Scientist: The target is a DUF5675 domain-containing protein from Prevotella.

Its sequence: MTKIILKRIAKKKDYTIGCLYVDSNFVCNTLEDTDRGLKDTDNVLYVKAHKIFGKTAIPVGTYKIELTYSPKFKRVLPLLTNVKGFSGIRIHQGNFPTDTDGCILVGMNTFKGGVFRSEEKLNKLMELLKDKKDIEIEIK

The starting nanobody, numbered sequentially: EVQLVESGGGLVQTGDSLRLSCAASGSITSTYGMAWFRQAPGKQRELVARVPSDGGTTYADFAKVRFTISRDTAKQTVYLQMSSLRPEDTAVYYCAVEDGYKFYWGQGTQVTVSS

Backbone model:
């Protein structure tokens, strides 16, 4: 099993910065929308009532990842499965919170409120995940 | 390769206005965005304003009232109109081009606001 850890390290009004590790090795930073304290143990109705569409980071917890083709991005990307109250949650490229509706963006947090080198870091992540059959992400 | 040339910085007094310009040249796709960032001494570089390729504008909270970003697509130029300047606005202002998810940075132009 390949284990991804996303440690959310800065939770701000309009965005969340994290650190992403694959099998304990640091890979990149992450950028998500606002962390509203949601957990994967919350009731789905609670999650839906407390999220703001396009502006809410997914609940903390553990999710299975499938590498599937994204028509929107025209490439294979990680898809998080069974995310309560959210659909279509992927790890993908982007630089600002407005580049996603709840997905996880990857890059390096070299400027405030965003990530740089997003496509480069996504490609690196995909190299680490290709040919893996059992991938899990823990968000904490 | 993209080349960015900023101009319009300088030393001004509190309450003054300045207009920054940035012209982009080189290999840019027809669908690109432009932005202004700033970096004060000892601080992390931060977004001031952004015009993505789809035309929506985004402003940092400190900029929403006093600054206006605009672009001239024909000239591949972005402008930042800054009004009611304060000493806190003292920084190097950087132009950026977003071509896809690639960022290209200019060399920066110094804006200094004296009290």
């Amino acid at each position: 099993m390949t284990k991804i850890i996303l440690k959310r390290i800065a939770k701000k009004k309009d965005y969340t910065i994290g650190c992403l590790y694959v099998d304990s090795n640091f890979v990149c930073n992450t950028l998500e929308d606002t962390d509203r304290g949601l957990k994967d143990t919350d009731n789905v109705l609670y999650v839906k009532a407390h999220k703001i569409f396009g502006k809410t980071a997914i609940p903390v917890g553990t999710y299975k990842i499938e590498l599937t083709y994204s028509p929107k991005f025209k490439r294979v990307l990680p898809l998080l499965t069974n995310v309560k109250g959210f659909s279509g949650i992927r790890i993908h490229q982007g630089n600002f919170p407005t580049d996603t509706d709840g997905c996880i963006l990857v890059g390096m947090n070299t400027f405030k409120g965003g990530v740089f080198r997003s496509e480069e870091k996504l490609n690196k992540l995909m190299e680490l995940l290709k040919d893996k059959k059992d991938i899990e992400i823990e968000i904490k | 390769e993209v080349q960015l040339v900023e101009s319009g910085g300088g030393l001004v007094q509190t309450g003054d206005s300045l207009r920054l310009s940035c012209a982009a040249s080189g290999s840019i796709t027809s669908t690109y965005g432009m932005a202004w960032f700033r970096q004060a001494p000892g601080k992390q570089r931060e977004l001031v304003a952004r015009v993505p390729s789809d035309g929506g504008t985004t402003y940092a909270d400190f900029a929403k009232v006093r600054f206006t970003i605009s672009r001239d697509t024909a000239k591949q130029t972005v402008y930042l109109q800054m009004s009611s300047l304060r000493p806190e606005d003292t920084a190097v202002y950087y132009c950026a081009v977003e071509d896809g998810y690639k960022f290209y940075w200019g060399q920066g132009t110094q804006v200094t606001v004296s009290s």

All structures and binding effects here are computer predictions, not laboratory measurements.

What happens with R50→Q in the binder's CDR2, plus E98→Y, Y101→V and F103→W in CDR3?

Colleague: Predicted affinity decreases. Originally, binder R50 lies against target F96, hydrogen-bonds to T98 and forms a salt bridge with D99. Binder E98 grazes F96, Y101 rests on Q93 and G94, and F103 meets N95, F96 and F116. The variant has no reliable placement, and no single swap can be blamed. The starting design remains the reference, our best so far.

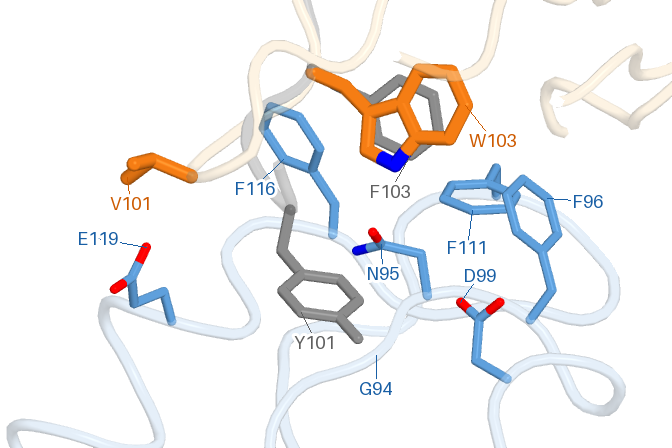
F103→W and Y101→V overlaid on the earlier pose near target G94, N95, F96 and F116, with old side chains gray, new ones orange and target residues blue. Throughout, dashed lines are the polar contacts of just the one model drawn; the text goes by what most predictions agree on, which may be fewer bonds.

Scientist: What about Y101→R alone?

Colleague: That lowers predicted affinity, and the binding position becomes uncertain. Tyrosine's ring covers target Q93 and G94. Glycine has no side chain to shield its backbone, and a flexible, charged arginine may cover that surface less well.

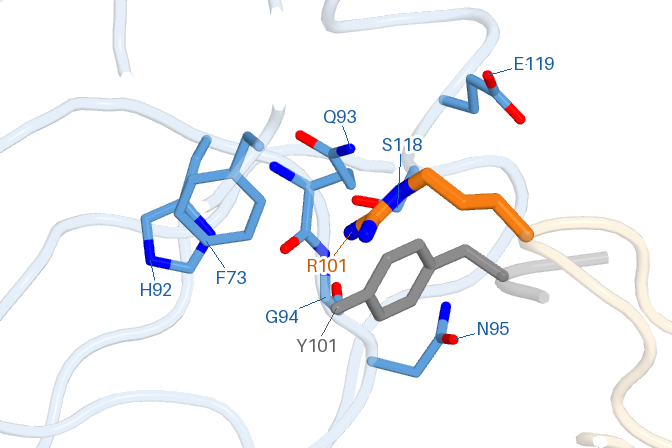
Y101→R overlaid on the earlier pose near target F73, Q93 and G94.

Scientist: And F103→L?

Colleague: Predicted affinity increases, making this the reference. Where phenylalanine touches target N95, F96 and F116, leucine sits against F111 and F116. Binder Y101 also gains contact with target F73, and framework W105 with F111. Leucine is still hydrophobic but smaller, which may let its neighbours settle closer.

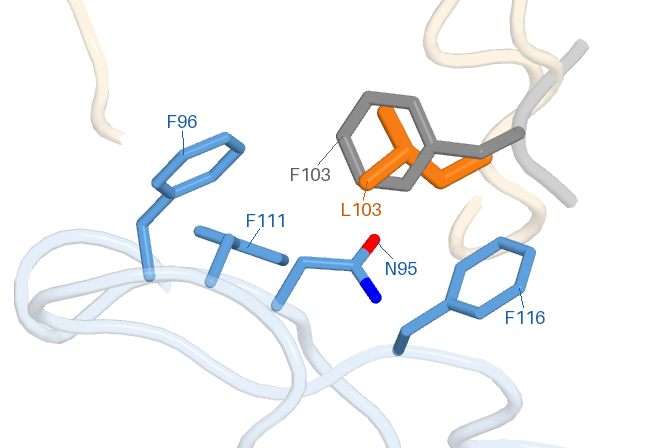
F103→L among target N95, F96, F111 and F116.

Scientist: How does a round of E98→S, Y101→V, K102→N and L103→I go, all in CDR3?

Colleague: Predicted affinity decreases sharply, with no dependable pose. In the reference, E98 touches target F96, Y101 spans F73, Q93, G94 and D99, K102 brushes N95 and E119, and L103 meets F111 and F116. Valine and isoleucine branch near the backbone and might fit poorly, but their effects aren't isolated.

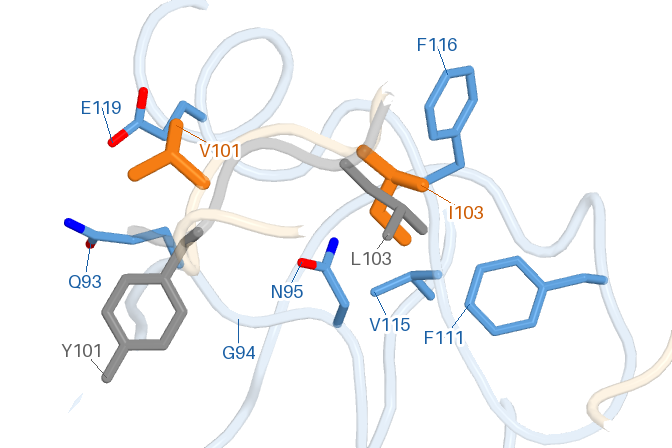
Y101→V and L103→I overlaid on the earlier pose near target Q93, G94, F111 and F116.

Scientist: What does R50→A do?

Colleague: It brings a large decrease in predicted affinity, and the binder's placement is unclear. Alanine's methyl group presumably cannot replace arginine's contact with target F96, and it can form neither the hydrogen bond to T98 nor the salt bridge to D99.

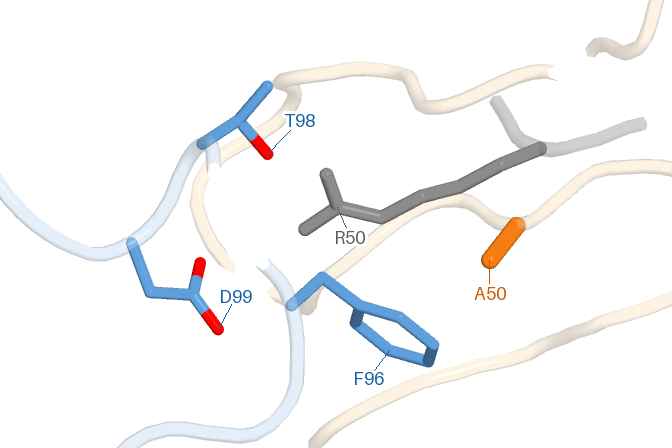
R50→A beside target F96, T98 and D99.

Scientist: Y101→E?

Colleague: Predicted affinity falls steeply. No trustworthy pose emerges, but glutamate would replace the ring covering target F73, Q93 and G94 with a negative charge near D99. Lost coverage and repulsion could both contribute.

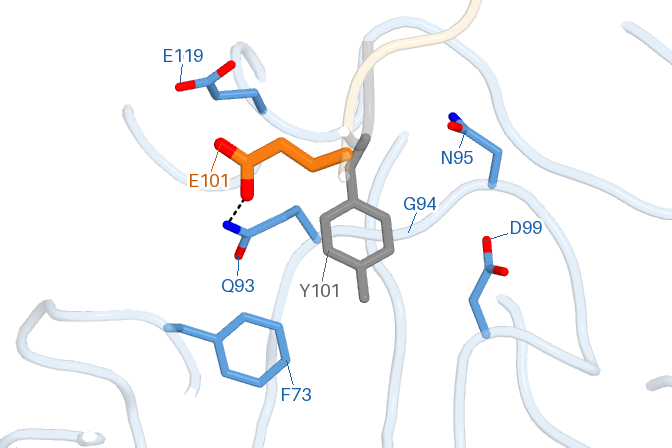
Y101→E near target F73, Q93, G94 and D99.

Scientist: And the neutral Y101→N?

Colleague: Again predicted affinity decreases greatly, without a settled pose. Charge therefore seems not to be the whole problem. Asparagine is probably too short and polar to cover the target surface that tyrosine does.

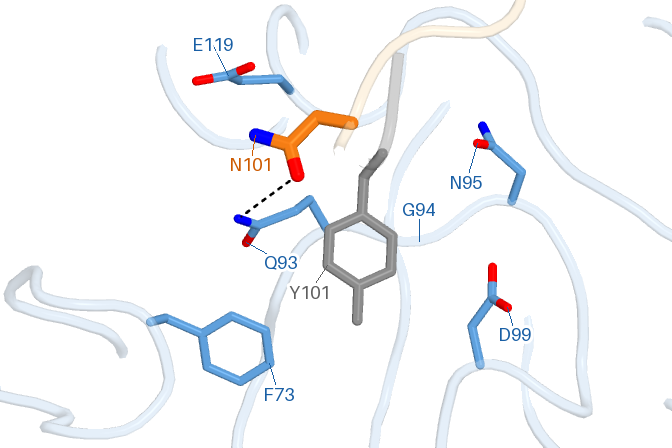
Y101→N near target F73, Q93, G94 and D99.

Scientist: What about R50→N?

Colleague: The decrease in predicted affinity is large, and the complex is poorly defined. Asparagine can hydrogen-bond, but it lacks arginine's charge and probably its reach across target F96 to T98 and D99.

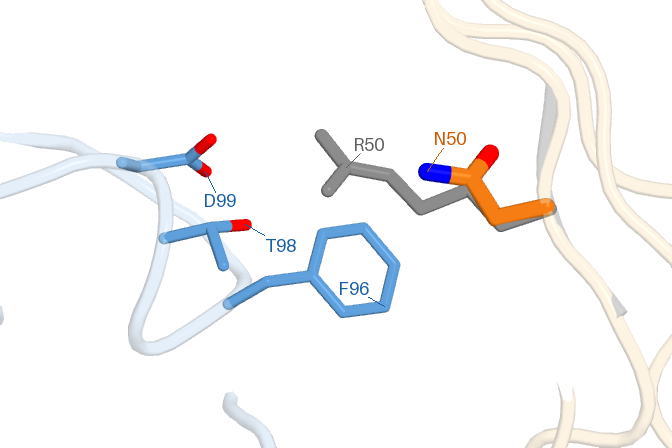
R50→N overlaid on the earlier pose beside target F96, T98 and D99.

Scientist: How does E98→Q fare?

Colleague: It increases predicted affinity and becomes the reference. Binder Q98 keeps glutamate's contact with target F96 and adds hydrogen bonds to N95 and D99, while binder L103 now reaches F96 too. The amide is about the same size as the acid but can donate hydrogen bonds, which likely suits the negatively charged D99.

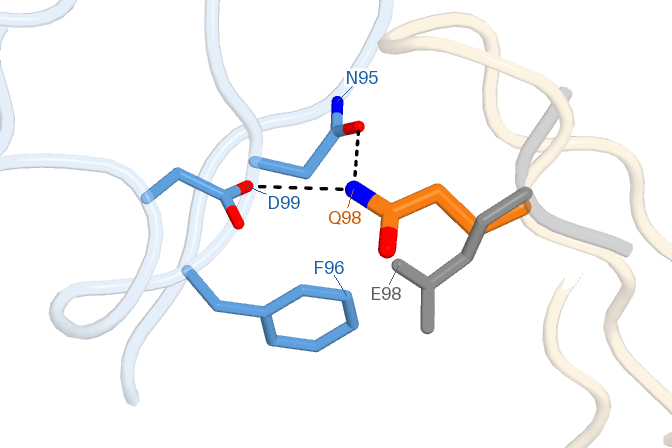
E98→Q beside target N95, F96 and D99.

Scientist: What follows from L103→G?

Colleague: A steep decrease in predicted affinity, with no clear binding position. Leucine sits among target N95, F96, F111 and F116. Glycine would leave that largely aromatic patch uncovered and could loosen the loop.

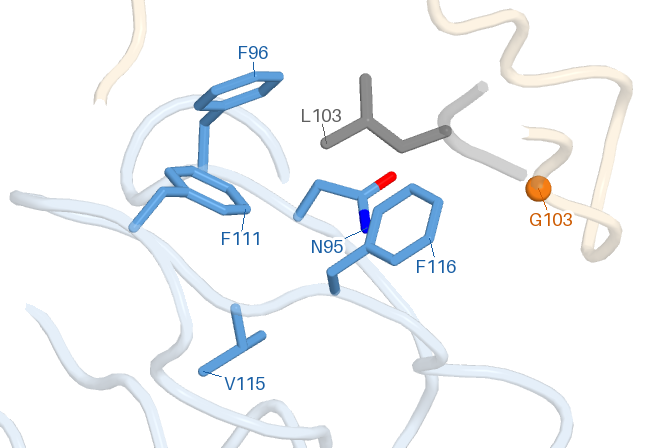
L103→G among target N95, F96, F111 and F116.

Scientist: And Q98→S?

Colleague: Predicted affinity drops heavily, and the pose is unreliable. Serine is polar too, but probably too short to bond with target N95 and D99 while touching F96, as glutamine does.

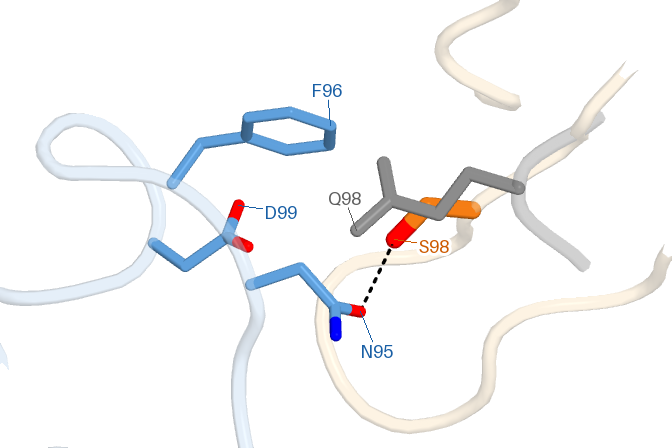
Q98→S beside target N95, F96 and D99.

Scientist: What does Y101→N do now that binder Q98 is present?

Colleague: Predicted affinity still decreases sharply, leaving the placement uncertain. In this reference, Y101 lies over target Q93, G94 and D99, and its backbone hydrogen-bonds to N95. Asparagine has the same backbone atoms, so the side chain's coverage seems to be what matters.

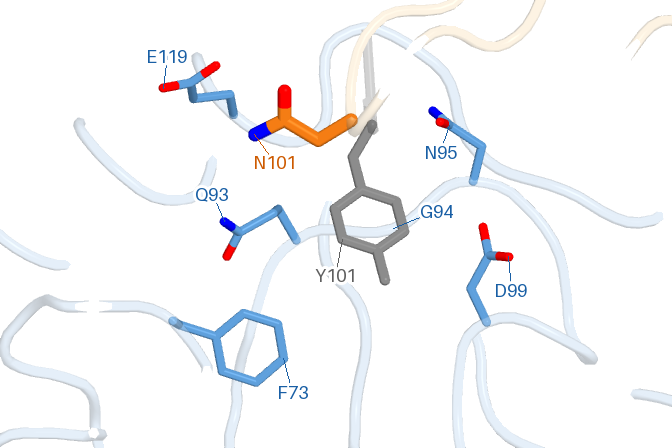
Y101→N near target Q93, G94, N95 and D99.

Scientist: What about R50→K, Q98→N, Y101→L and K102→E together?

Colleague: This round gives a large decrease in predicted affinity and no credible pose. Lysine might not reproduce R50's contacts, now with target F96 and T98, and asparagine shortens Q98's reach toward N95 and D99. Leucine replaces the ring over Q93 and G94, while binder E102 could repel target E119. These possibilities can't be separated.

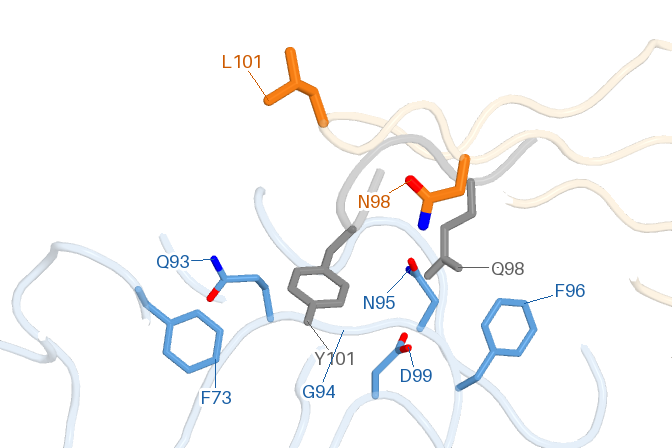
Y101→L and Q98→N overlaid on the earlier pose near target Q93, G94, N95, F96 and D99.

Scientist: And G56→S in CDR2, with G100→N, Y101→L and K102→N in CDR3?

Colleague: Predicted affinity increases, and the reference takes on all four. Binder L101 keeps tyrosine's contacts with target Q93, G94 and D99, but its backbone now bonds to Q93 instead of N95. Binder N102 hydrogen-bonds to Q93 and E119, where lysine only skims N95 and E119. Binder N100 newly grazes Q93, and position 56 has no consistent contact either way.

The new bonds plausibly help, though no swap earns individual credit. Y101→L and K102→N each appear in earlier losing combinations, so a group's result is no verdict on its members.

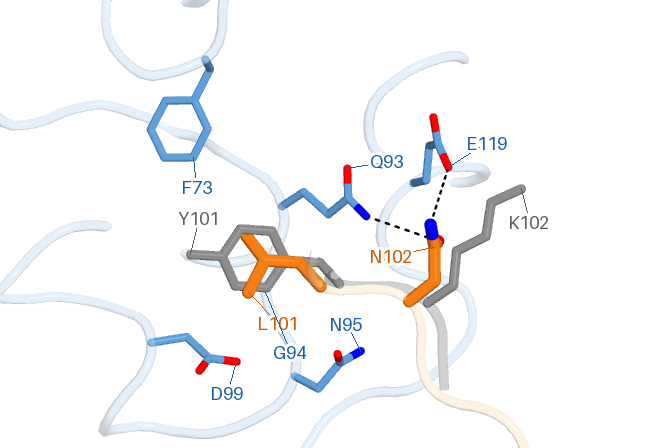
Y101→L and K102→N near target Q93, G94, D99 and E119.

Scientist: How about N100→R, L101→Q, N102→D and L103→F?

Colleague: Predicted affinity decreases greatly. Binder R100 gains a salt bridge to target E119, but D102 loses asparagine's bonds to Q93 and E119, only brushing R117, S118 and E119. Binder Q101 touches Q93, G94, N95 and S118, its backbone bond returning to N95, and F103 meets the same residues as leucine.

Elsewhere, binder R50 loses its bond to target T98, and binder Q98 loses its contacts with F96 and D99. The new salt bridge apparently cannot offset this wider disruption, whichever swap causes it.

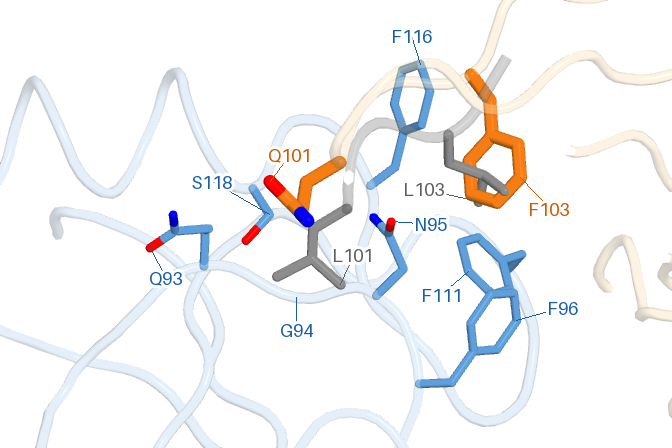
L101→Q and L103→F near target Q93, G94, N95, F96, F111 and F116.

Scientist: And T31→N in CDR1?

Colleague: Predicted affinity is essentially unchanged, so the reference stays. Neither side chain touches the target consistently, which probably explains it.

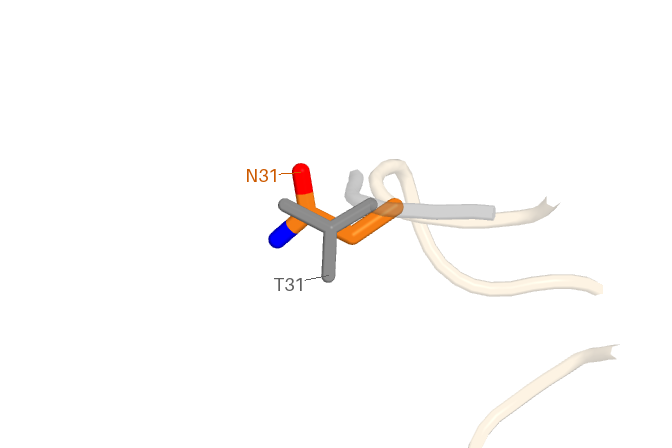
T31→N, with no target residue close enough to draw.

Scientist: Which design is best overall?

Colleague: The one carrying G56→S, E98→Q, G100→N, Y101→L, K102→N and F103→L. Its predicted affinity is far above the starting design's, though the modelled interface is only moderately certain.

Its sequence: EVQLVESGGGLVQTGDSLRLSCAASGSITSTYGMAWFRQAPGKQRELVARVPSDGSTTYADFAKVRFTISRDTAKQTVYLQMSSLRPEDTAVYYCAVQDNLNLYWGQGTQVTVSS

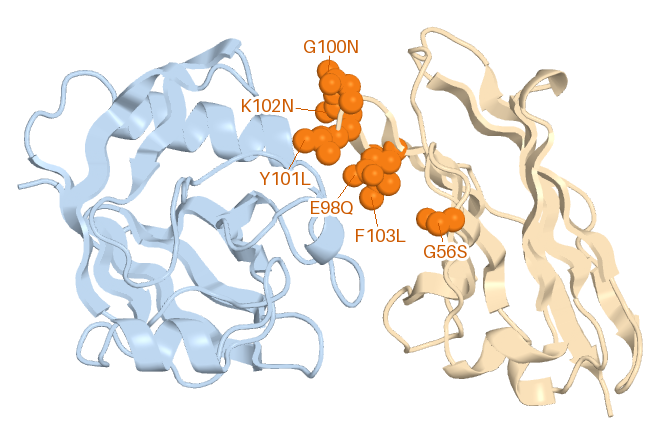
The final complex, with the target pale blue, the binder pale orange and side chains differing from the start as orange spheres.

Scientist: So what does this target want from a binder?

Colleague: The predictions favor hydrophobic cover for target F96, F111 and F116, shared among binder L103 and framework F37 and W105, with leucine preferred to phenylalanine at 103. Framework residues 44 to 46 meet target F111 and K112, including a backbone bond from R45 to K112, though they are never varied.

Beside that patch, the predictions favor long hydrogen-bond donors: binder R50 for target T98, and binder Q98 for N95 and D99. Binder position 101 suits a sizeable, largely nonpolar side chain over target Q93 and G94, either tyrosine or, in the final combination, leucine. Binder N102 bonds to target Q93 and E119, although its benefit isn't isolated.

They argue against short side chains at binder positions 50 and 98, glycine at 103, charged or small polar residues at 101, and acids facing target D99.